# Substitutions in an antibody Fv against a bacterial sulfur carrier

The target was the sulfur carrier subunit of a bacterial molybdopterin synthase: MEVFLSGSLVDSLNGLTSVEVEAKTIRELLTRLIDRYPRLEDHLEEGIAVAIDGTIIRDDWETPIPVGSEVFLFPRIIGG

The starting binder was an antibody Fv, numbered sequentially along each chain: VH: DVQLQESGPGLVKPSQSLSLTCSVTGYSLTEFGAWNWIRQFPGNKLEWMGYIRISGYTVYNPSLKNRVSITRDTSKNQFFLKLNSVTAEDTARYYCTRHRSGLTYWGQGTLVTVSA VL: DIVMTQSQKFMSTSVGDRVSITCKASQNIKNYLAWYQQKPGQSPKLLIYSASNRHTGVPDRFTGSGSGTDFTLTINNMKSEDLADYFCQQSYEPLSTFGAGTKLELK

Backbone model:
């Protein structure tokens, strides 16, 4: 699936704003992205927000990613 | 805090393989971070050899020309270095480390001498 | 490869002095720079990470500064226990590289 990234996360991808990756859960998604783009790992402590089909998943990295989902990653905003 | 301890033979003959174990306590190999092997030559030069990450994904220093492999056993919380076809130029102190978010924790290092 | 250059191999200093050790990267590494202290027979000890953050337990007299390509480790009020080798390391790319080191010696 194609995963879209924004904000400071784009710096970790050498300027790319989307990548192709296959994953069944948010945890697997982040693991595979960090394997390819290891500077993303630094953002884990600051927080990475994940939106699946427009719904923001705050804390549950075991959340399944349905086939055909639109997936978006962005920096977690305090208060937001 | 994480603690790392290197172990393995201190003397290896030329053309053989060097094999080392890093035993980890205080943190799991199945958590995020990079688990590295770094060596320090006589004269203090440091060389990063490679790492293994949470999924088993590895990256190696190209200067080692496919002589290096890094593996792990997550059930024992250990990761391993294998360096093939060693020469006297591979004589060094070998360290295992964990790196995440700028922080690097080092083992004590183990001296490996390559000599006939 | 990102080359890390420590231009001075040796520095002579006295107790109480302010000492500055430099490290230059061959390309922009942002703040992905660490400083280590190493004494004979010991492993490297992390002093500074992310260019300017002191690691836990590191005395306030150690400060890191710089970003991009030019980095400095400063020791204010140098003490005899600070006599050691000092190395910089970049972690901007997976292929991590180190400076050749700077050895502090008494005058």
């Amino acid at each position: 699936m194609e995963v879209f990234l924004s904000g400071s996360l784009v710096d970790s991808l050498n300027g790319l704003t989307s990548v192709e990756v296959e994953a069944k859960t948010i945890r697997e998604l982040l693991t595979r992205l960090i394997d390819r783009y290891p500077r993303l790992e630094d953002h884990l402590e600051e927080g990475i927000a994940v939106a699946i089909d427009g719904t923001i998943i705050r804390d549950d990295w075991e959340t399944p990613i349905p086939v055909g989902s639109e997936v978006f990653l962005f920096p977690r905003i305090i208060g937001g | 805090d994480v603690q790392l301890q290197e172990s393995g033979p201190g003397l290896v003959k030329p053309s053989q393989s060097l094999s080392l174990t890093c035993s980890v306590t205080g943190y799991s190999l199945t958590e995020f971070g990079a688990w590295n092997w770094i060596r320090q030559f006589p004269g203090n030069k440091l060389e990063w050899m490679g790492y293994i990450r949470i999924s088993g994904y590895t990256v190696y220093n190209p200067s080692l020309k496919n002589r290096v492999s890094i593996t792990r056993d997550t059930s024992k919380n250990q990761f391993f270095l294998k360096l093939n076809s060693v020469t006297a130029e591979d004589t060094a102190r070998y360290y295992c480390t964990r790196h995440r978010s700028g922080l690097t924790y080092w083992g004590q290092g183990t001296l490996v001498t390559v000599s006939a | 490869d990102i080359v890390m250059t420590q231009s001075q191999k040796f520095m002579s200093t006295s107790v109480g002095d302010r000492v500055s050790i430099t490290c230059k990267a061959s390309q922009n590494i942002k703040n992905y720079l660490a400083w280590y202290q190493q004494k004979p027979g010991q492993s490297p000890k992390l002093l500074i990470y992310s260019a300017s953050n002191r690691h836990t337990g590191v005395p306030d007299r150690f400060t890191g500064s710089g970003s991009g390509t030019d980095f400095t480790l400063t020791i204010n009020n140098m003490k005899s226990e600070d006599l050691a080798d000092y190395f910089c390391q970049q972690s901007y790319e997976p292929l991590s590289t180190f400076g050749a080191g700077t050895k502090l010696e008494l005058k």

The site was mostly helical. The target's Leu30, Ile34, Leu44 and Trp61 formed a hydrophobic patch, accompanied by acidic Asp35, Glu41, Asp42 and Glu45 and basic Arg39. At the outset, VH Phe32 lay on part of the patch, VH Arg53 paired with Glu41, and VL covered Pro38, Arg39 and Asp42.

All structures and binding effects here were computed, and none has been tested by experiment. Binder residues carry VH or VL, and unmarked residues belong to the target. Each round was built on, and compared with, the best design so far, called the template.

## Round 1: VH F32P + Y57H

VH F32P + Y57H was predicted to bind far worse. In the template, VH Phe32 of CDR-H1 rested against Thr31, Ile34, Glu41 and Leu44, and VH Tyr57 of CDR-H2 against Asp35. The variant could not be placed reliably. Proline may have cost hydrophobic surface and distorted the loop, though histidine could also have contributed.

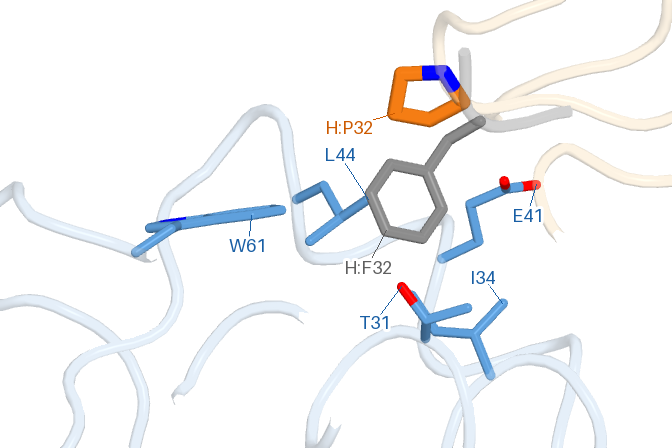
VH F32P near Thr31, Ile34, Glu41, Leu44 and Trp61, with the old side chain gray, the new one orange and target residues blue. Throughout, dashed lines are the polar contacts of just the one model drawn; the text goes by what most predictions agree on, which may be fewer bonds.

## Round 2: VH G33A + VL Y92D

The calculation disfavored VH G33A + VL Y92D. VH Ala33 kept glycine's backbone hydrogen bond to Glu41. In CDR-L3, VL Asp92 kept the backbone bond to Arg39 and traded tyrosine's packing for a salt bridge. VH gained some packing, while VL Pro94 left Pro38. The ring may have been worth more than an exposed charge pair, but neither substitution was tried alone.

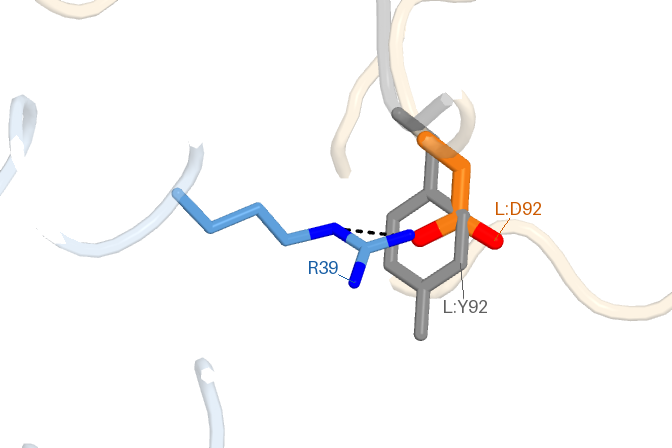
VL Y92D beside the target's Arg39.

## Round 3: VH S55D + R100L

With VH S55D + R100L, the model judged binding far less likely. VH Ser55 had hydrogen-bonded to Asp35, and VH Arg100 of CDR-H3 had grazed Glu41, Leu44 and Glu45. No dependable complex emerged. Adding a negative charge and removing a positive one probably suited this acidic surface poorly.

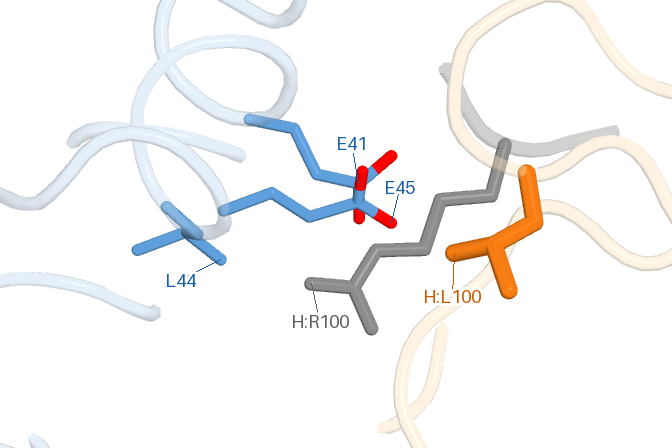
VH R100L laid onto the template's pose, with Glu41, Leu44 and Glu45.

## Round 4: VH F32L + G33D

VH F32L + G33D was far inferior by the score. The leucine reached Leu44 and Trp61 but gave up the ring's contacts with Thr31, Ile34 and Glu41. VH Asp33 lost the backbone bond to Glu41, although VH Ser101 gained one. Thinner packing and an acid introduced near Glu41 were both plausible causes.

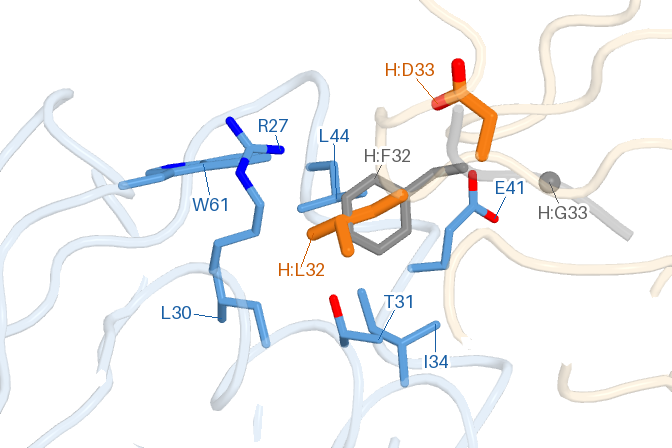
VH F32L + G33D with Arg27, Leu30, Thr31, Ile34, Glu41, Leu44 and Trp61.

## Round 5: VH A34P + R53S

Predicted binding fell sharply with VH A34P + R53S. VH Ala34 had only brushed Glu41, whereas VH Arg53 of CDR-H2 had formed a salt bridge with it. The variant's position was uncertain, but serine could not supply that charge, and proline may have strained CDR-H1.

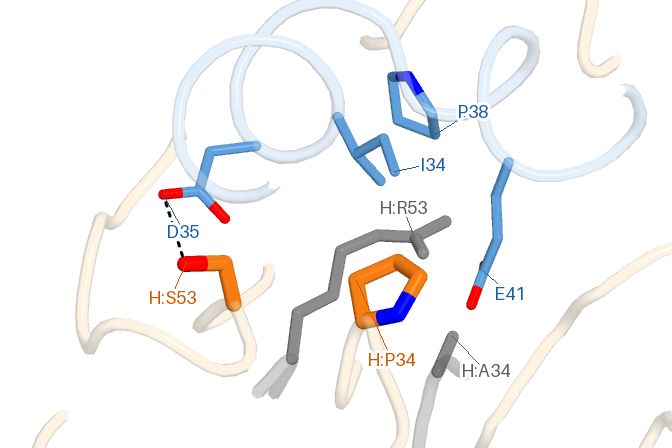
VH A34P + R53S with Ile34, Asp35, Pro38 and Glu41.

## Round 6: VH I54N + L103R

VH I54N + L103R was predicted to bind better and became the template. VH Asn54, like the isoleucine, scarcely met Thr31. In CDR-H3, VH Leu103 had lacked a stable partner, while the arginine formed a salt bridge with Glu45. Elsewhere, VH Arg53 added packing and a salt bridge with Asp35, VH Phe32 exchanged Glu41 for Leu30, and VL Pro94 eased off Pro38. Better charge pairing was a likely explanation, though the gain belonged to both substitutions together.

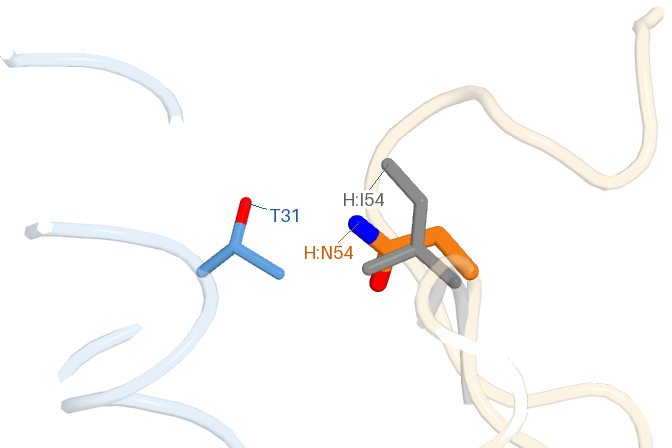
VH I54N beside the target's Thr31.

## Round 7: VL K30N + Y32Q

The score was about level after VL K30N + Y32Q, so the template stayed. In CDR-L1, the asparagine lost lysine's faint contact with Asp11, and the glutamine replaced tyrosine's packing against Arg39 with a hydrogen bond to Asp42. These losses and gains may have balanced.

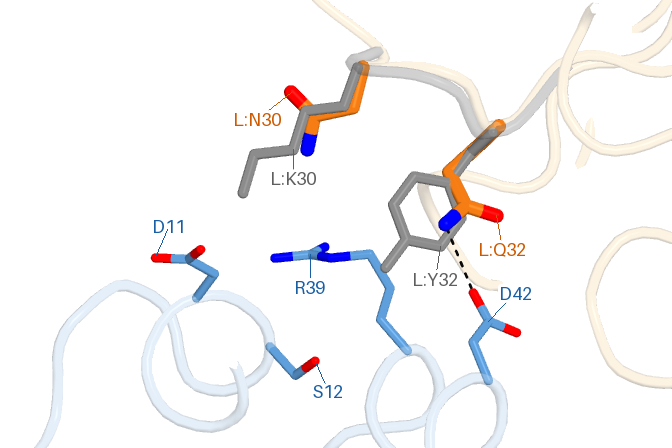
VL K30N + Y32Q with Asp11, Ser12, Arg39 and Asp42.

## Round 8: VH Y57A + R103M

VH Y57A + R103M was predicted to bind about as well as the template and was not kept. The alanine hardly reached Asp35, and VH Arg53 also lost its packing there. Methionine gave up the salt bridge to Glu45, but VH Arg100 took it over. A neighboring arginine could apparently stand in, and the tyrosine ring seemed dispensable in this setting.

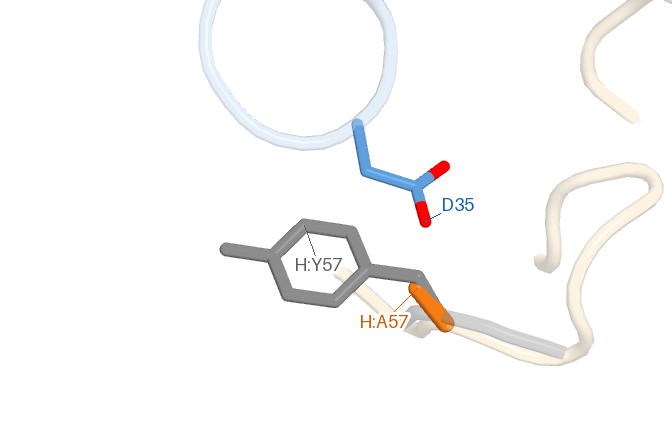
VH Y57A beside the target's Asp35.

## Round 9: VH S55E + S101D

The calculation strongly disfavored VH S55E + S101D. VH Ser55 had hydrogen-bonded to Asp35, and VH Ser101 had sat at the fringe of Glu41, Asp42 and Glu45. Both new carboxylates thus replaced serines facing target acids. Repulsion was the natural inference, as in round 3, although there was no trustworthy structure to confirm it.

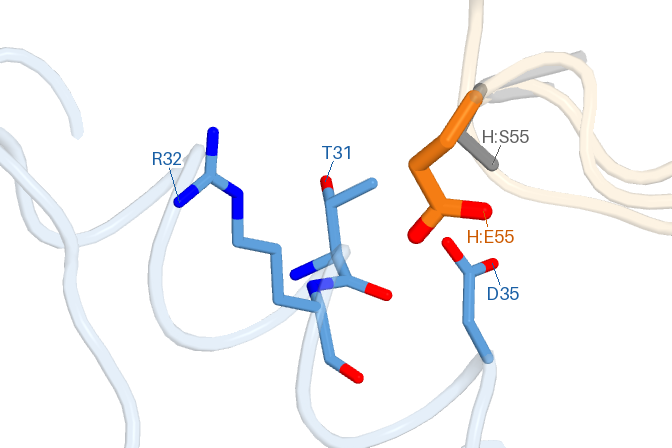
VH S55E laid onto the template's pose, with Thr31, Arg32 and Asp35.

## Round 10: VH N54Q + Y57V

By the model, VH N54Q + Y57V was much less likely to bind. The longer glutamine settled against Thr31, and valine retained contact with Asp35, while VH Arg53 lost its packing there. That same loss had been tolerated in round 8, so the contacts did not explain the drop.

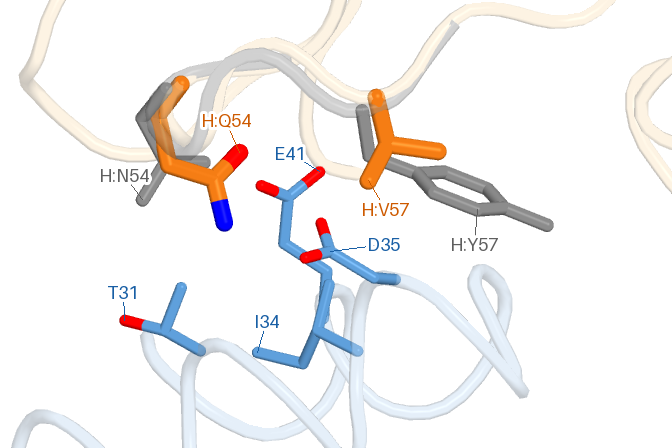
VH N54Q + Y57V with Thr31, Ile34, Asp35 and Glu41.

## Round 11: VH R53K + VL P94L

VH R53K + VL P94L was predicted to bind much worse. VH Arg53 had bridged Asp35 and Glu41, while VL Pro94 had lightly met Pro38. The variant found no convincing placement. Lysine kept the charge but lacked the broad guanidinium group that may have been needed to span both acids. Losing proline could also have loosened CDR-L3.

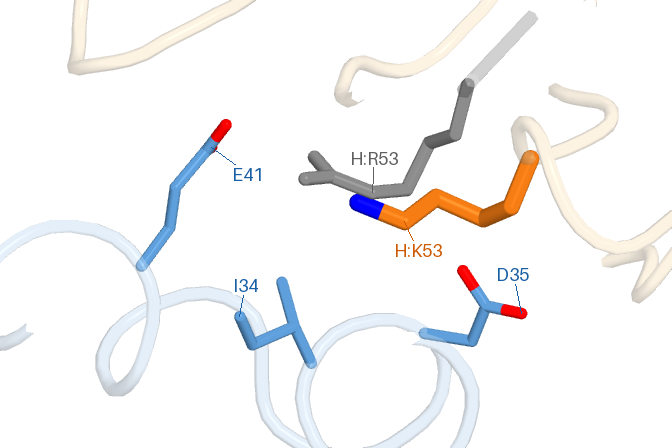
VH R53K with Ile34, Asp35 and Glu41.

## Round 12: VH G33A + G102A

The calculation favored VH G33A + G102A, and both were carried forward. VH Ala33 preserved the backbone bond to Glu41, and VH Ala102 formed one to Asp42, which glycine had only skimmed. VH Ser101 gained packing against Glu45 as VH Arg100 lost it against Glu41. Alanine restricts the backbone more than glycine and may have steadied these loops. VH G33A had also been part of the disfavored pair in round 2, so its own value remained unclear.

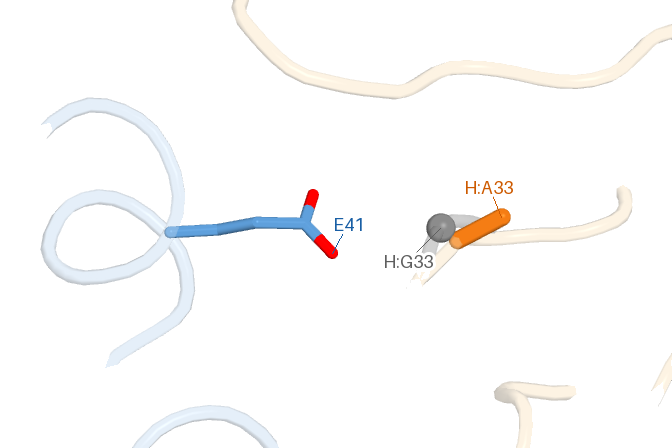
VH G33A beside the target's Glu41.

## Round 13: VL Y32E + P94H

VL Y32E + P94H was inferior to the new template by the score. Both positions kept their packing, VL Glu32 against Arg39 and VL His94 against Pro38. However, the glutamate also lay close to Asp42. Repulsion there may have outweighed any attraction to Arg39, with the histidine's share unknown.

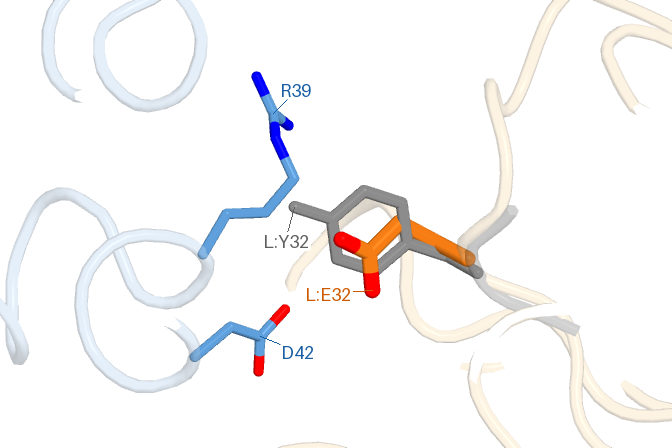
VL Y32E with Arg39 and Asp42.

## Round 14: VH F32I + VL Y32F

Binding was predicted to be far worse with VH F32I + VL Y32F. VH Phe32 had covered Leu30, Thr31, Ile34, Leu44 and Trp61. Isoleucine lost Leu30 and Thr31 and picked up Glu41, while VH Ala33 lost its backbone bond to that acid. VL Phe32 stayed against Arg39 and added Asp42. New salt bridges, from VH Glu31 to Arg27 and VL Lys30 to Asp11, did not rescue the design. A poorly seated CDR-H1 seemed a likely cause, though the missing VL hydroxyl could have mattered.

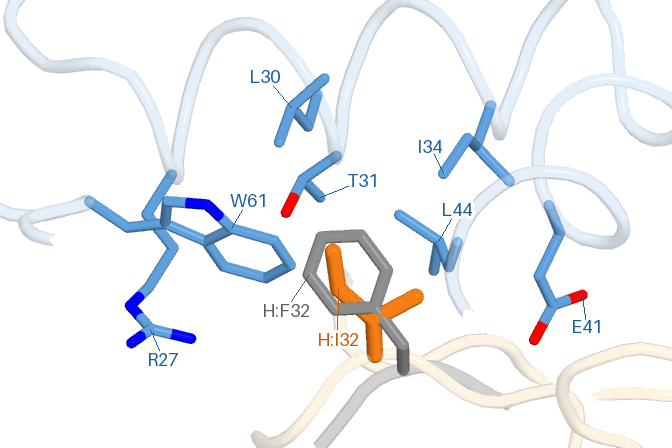
VH F32I with Arg27, Leu30, Thr31, Ile34, Glu41, Leu44 and Trp61.

## Round 15: VH F32V + Y57N

The model rated VH F32V + Y57N far less likely to bind. Valine reached only Glu41 and Leu44, leaving most of the ring's former partners, while VH Asn57 remained against Asp35. The VH Ala33 bond to Glu41 disappeared again, as did VH Ser101's packing against Glu45. This suggested that a smaller side chain on the patch also unsettled nearby polar contacts.

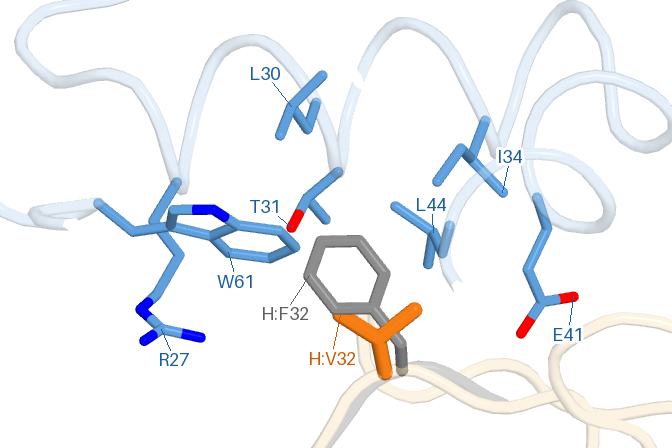
VH F32V with Arg27, Leu30, Thr31, Ile34, Glu41, Leu44 and Trp61.

## Round 16: VH Y57L + A102G

VH Y57L + A102G left predicted binding essentially unchanged, and the template was retained. Leucine took tyrosine's place against Asp35. With glycine restored, the backbone bond to Asp42 and VH Ser101's packing were lost, and VH Arg100 returned to Glu41. The Asp42 bond therefore seemed inessential, unless the leucine compensated for it.

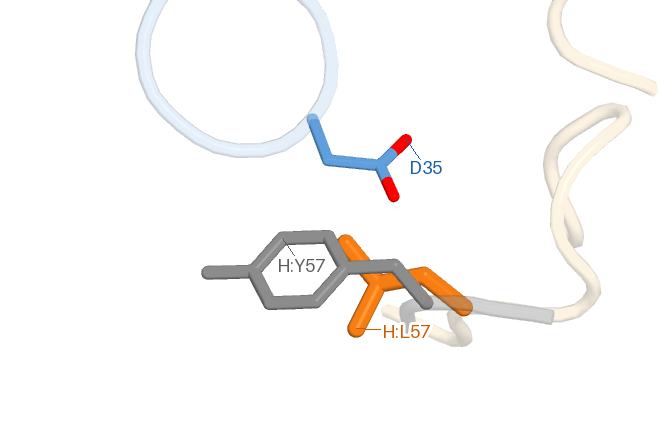
VH Y57L beside the target's Asp35.

## The final design: VH G33A + I54N + G102A + L103R

The best design was the template from round 12, which had a confidently modeled interface and was predicted to bind far better than the start: VH: DVQLQESGPGLVKPSQSLSLTCSVTGYSLTEFAAWNWIRQFPGNKLEWMGYIRNSGYTVYNPSLKNRVSITRDTSKNQFFLKLNSVTAEDTARYYCTRHRSARTYWGQGTLVTVSA VL: DIVMTQSQKFMSTSVGDRVSITCKASQNIKNYLAWYQQKPGQSPKLLIYSASNRHTGVPDRFTGSGSGTDFTLTINNMKSEDLADYFCQQSYEPLSTFGAGTKLELK

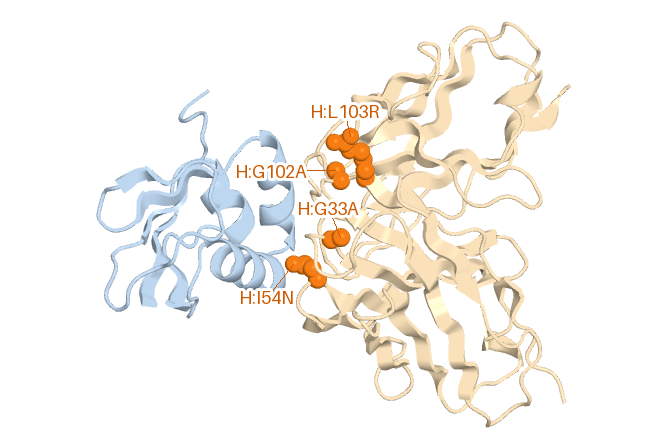
The whole final complex, with the target pale blue, the binder pale orange and side chains that differ from the start as orange spheres.

## What this target wanted from a binder

Because substitutions came in pairs, lessons about single positions remained inferences. The predictions favored phenylalanine at VH 32, spread across Leu30, Thr31, Ile34, Leu44 and Trp61. Every variant with proline, leucine, isoleucine or valine there fared far worse.

Around that patch, they favored partners for the target's acids: VH Arg53 between Asp35 and Glu41, a neutral hydrogen-bonding serine at VH 55, and a CDR-H3 arginine within reach of Glu45. Alanines at VH 33 and 102 were favored together, with their backbones bonding to Glu41 and Asp42. VL Tyr32, VL Tyr92 and VL Pro94 supplied packing over Arg39 and Pro38. There was some latitude, since variants with alanine or leucine at VH 57, or glutamine at VL 32, held level.

The predictions argued against shrinking VH Phe32, putting proline at VH 32 or 34, and replacing VH Arg53, even with lysine. They also consistently disfavored added negative charge: every variant that introduced aspartate or glutamate at this largely acidic site was predicted to bind worse, even when the new acid paired with Arg39.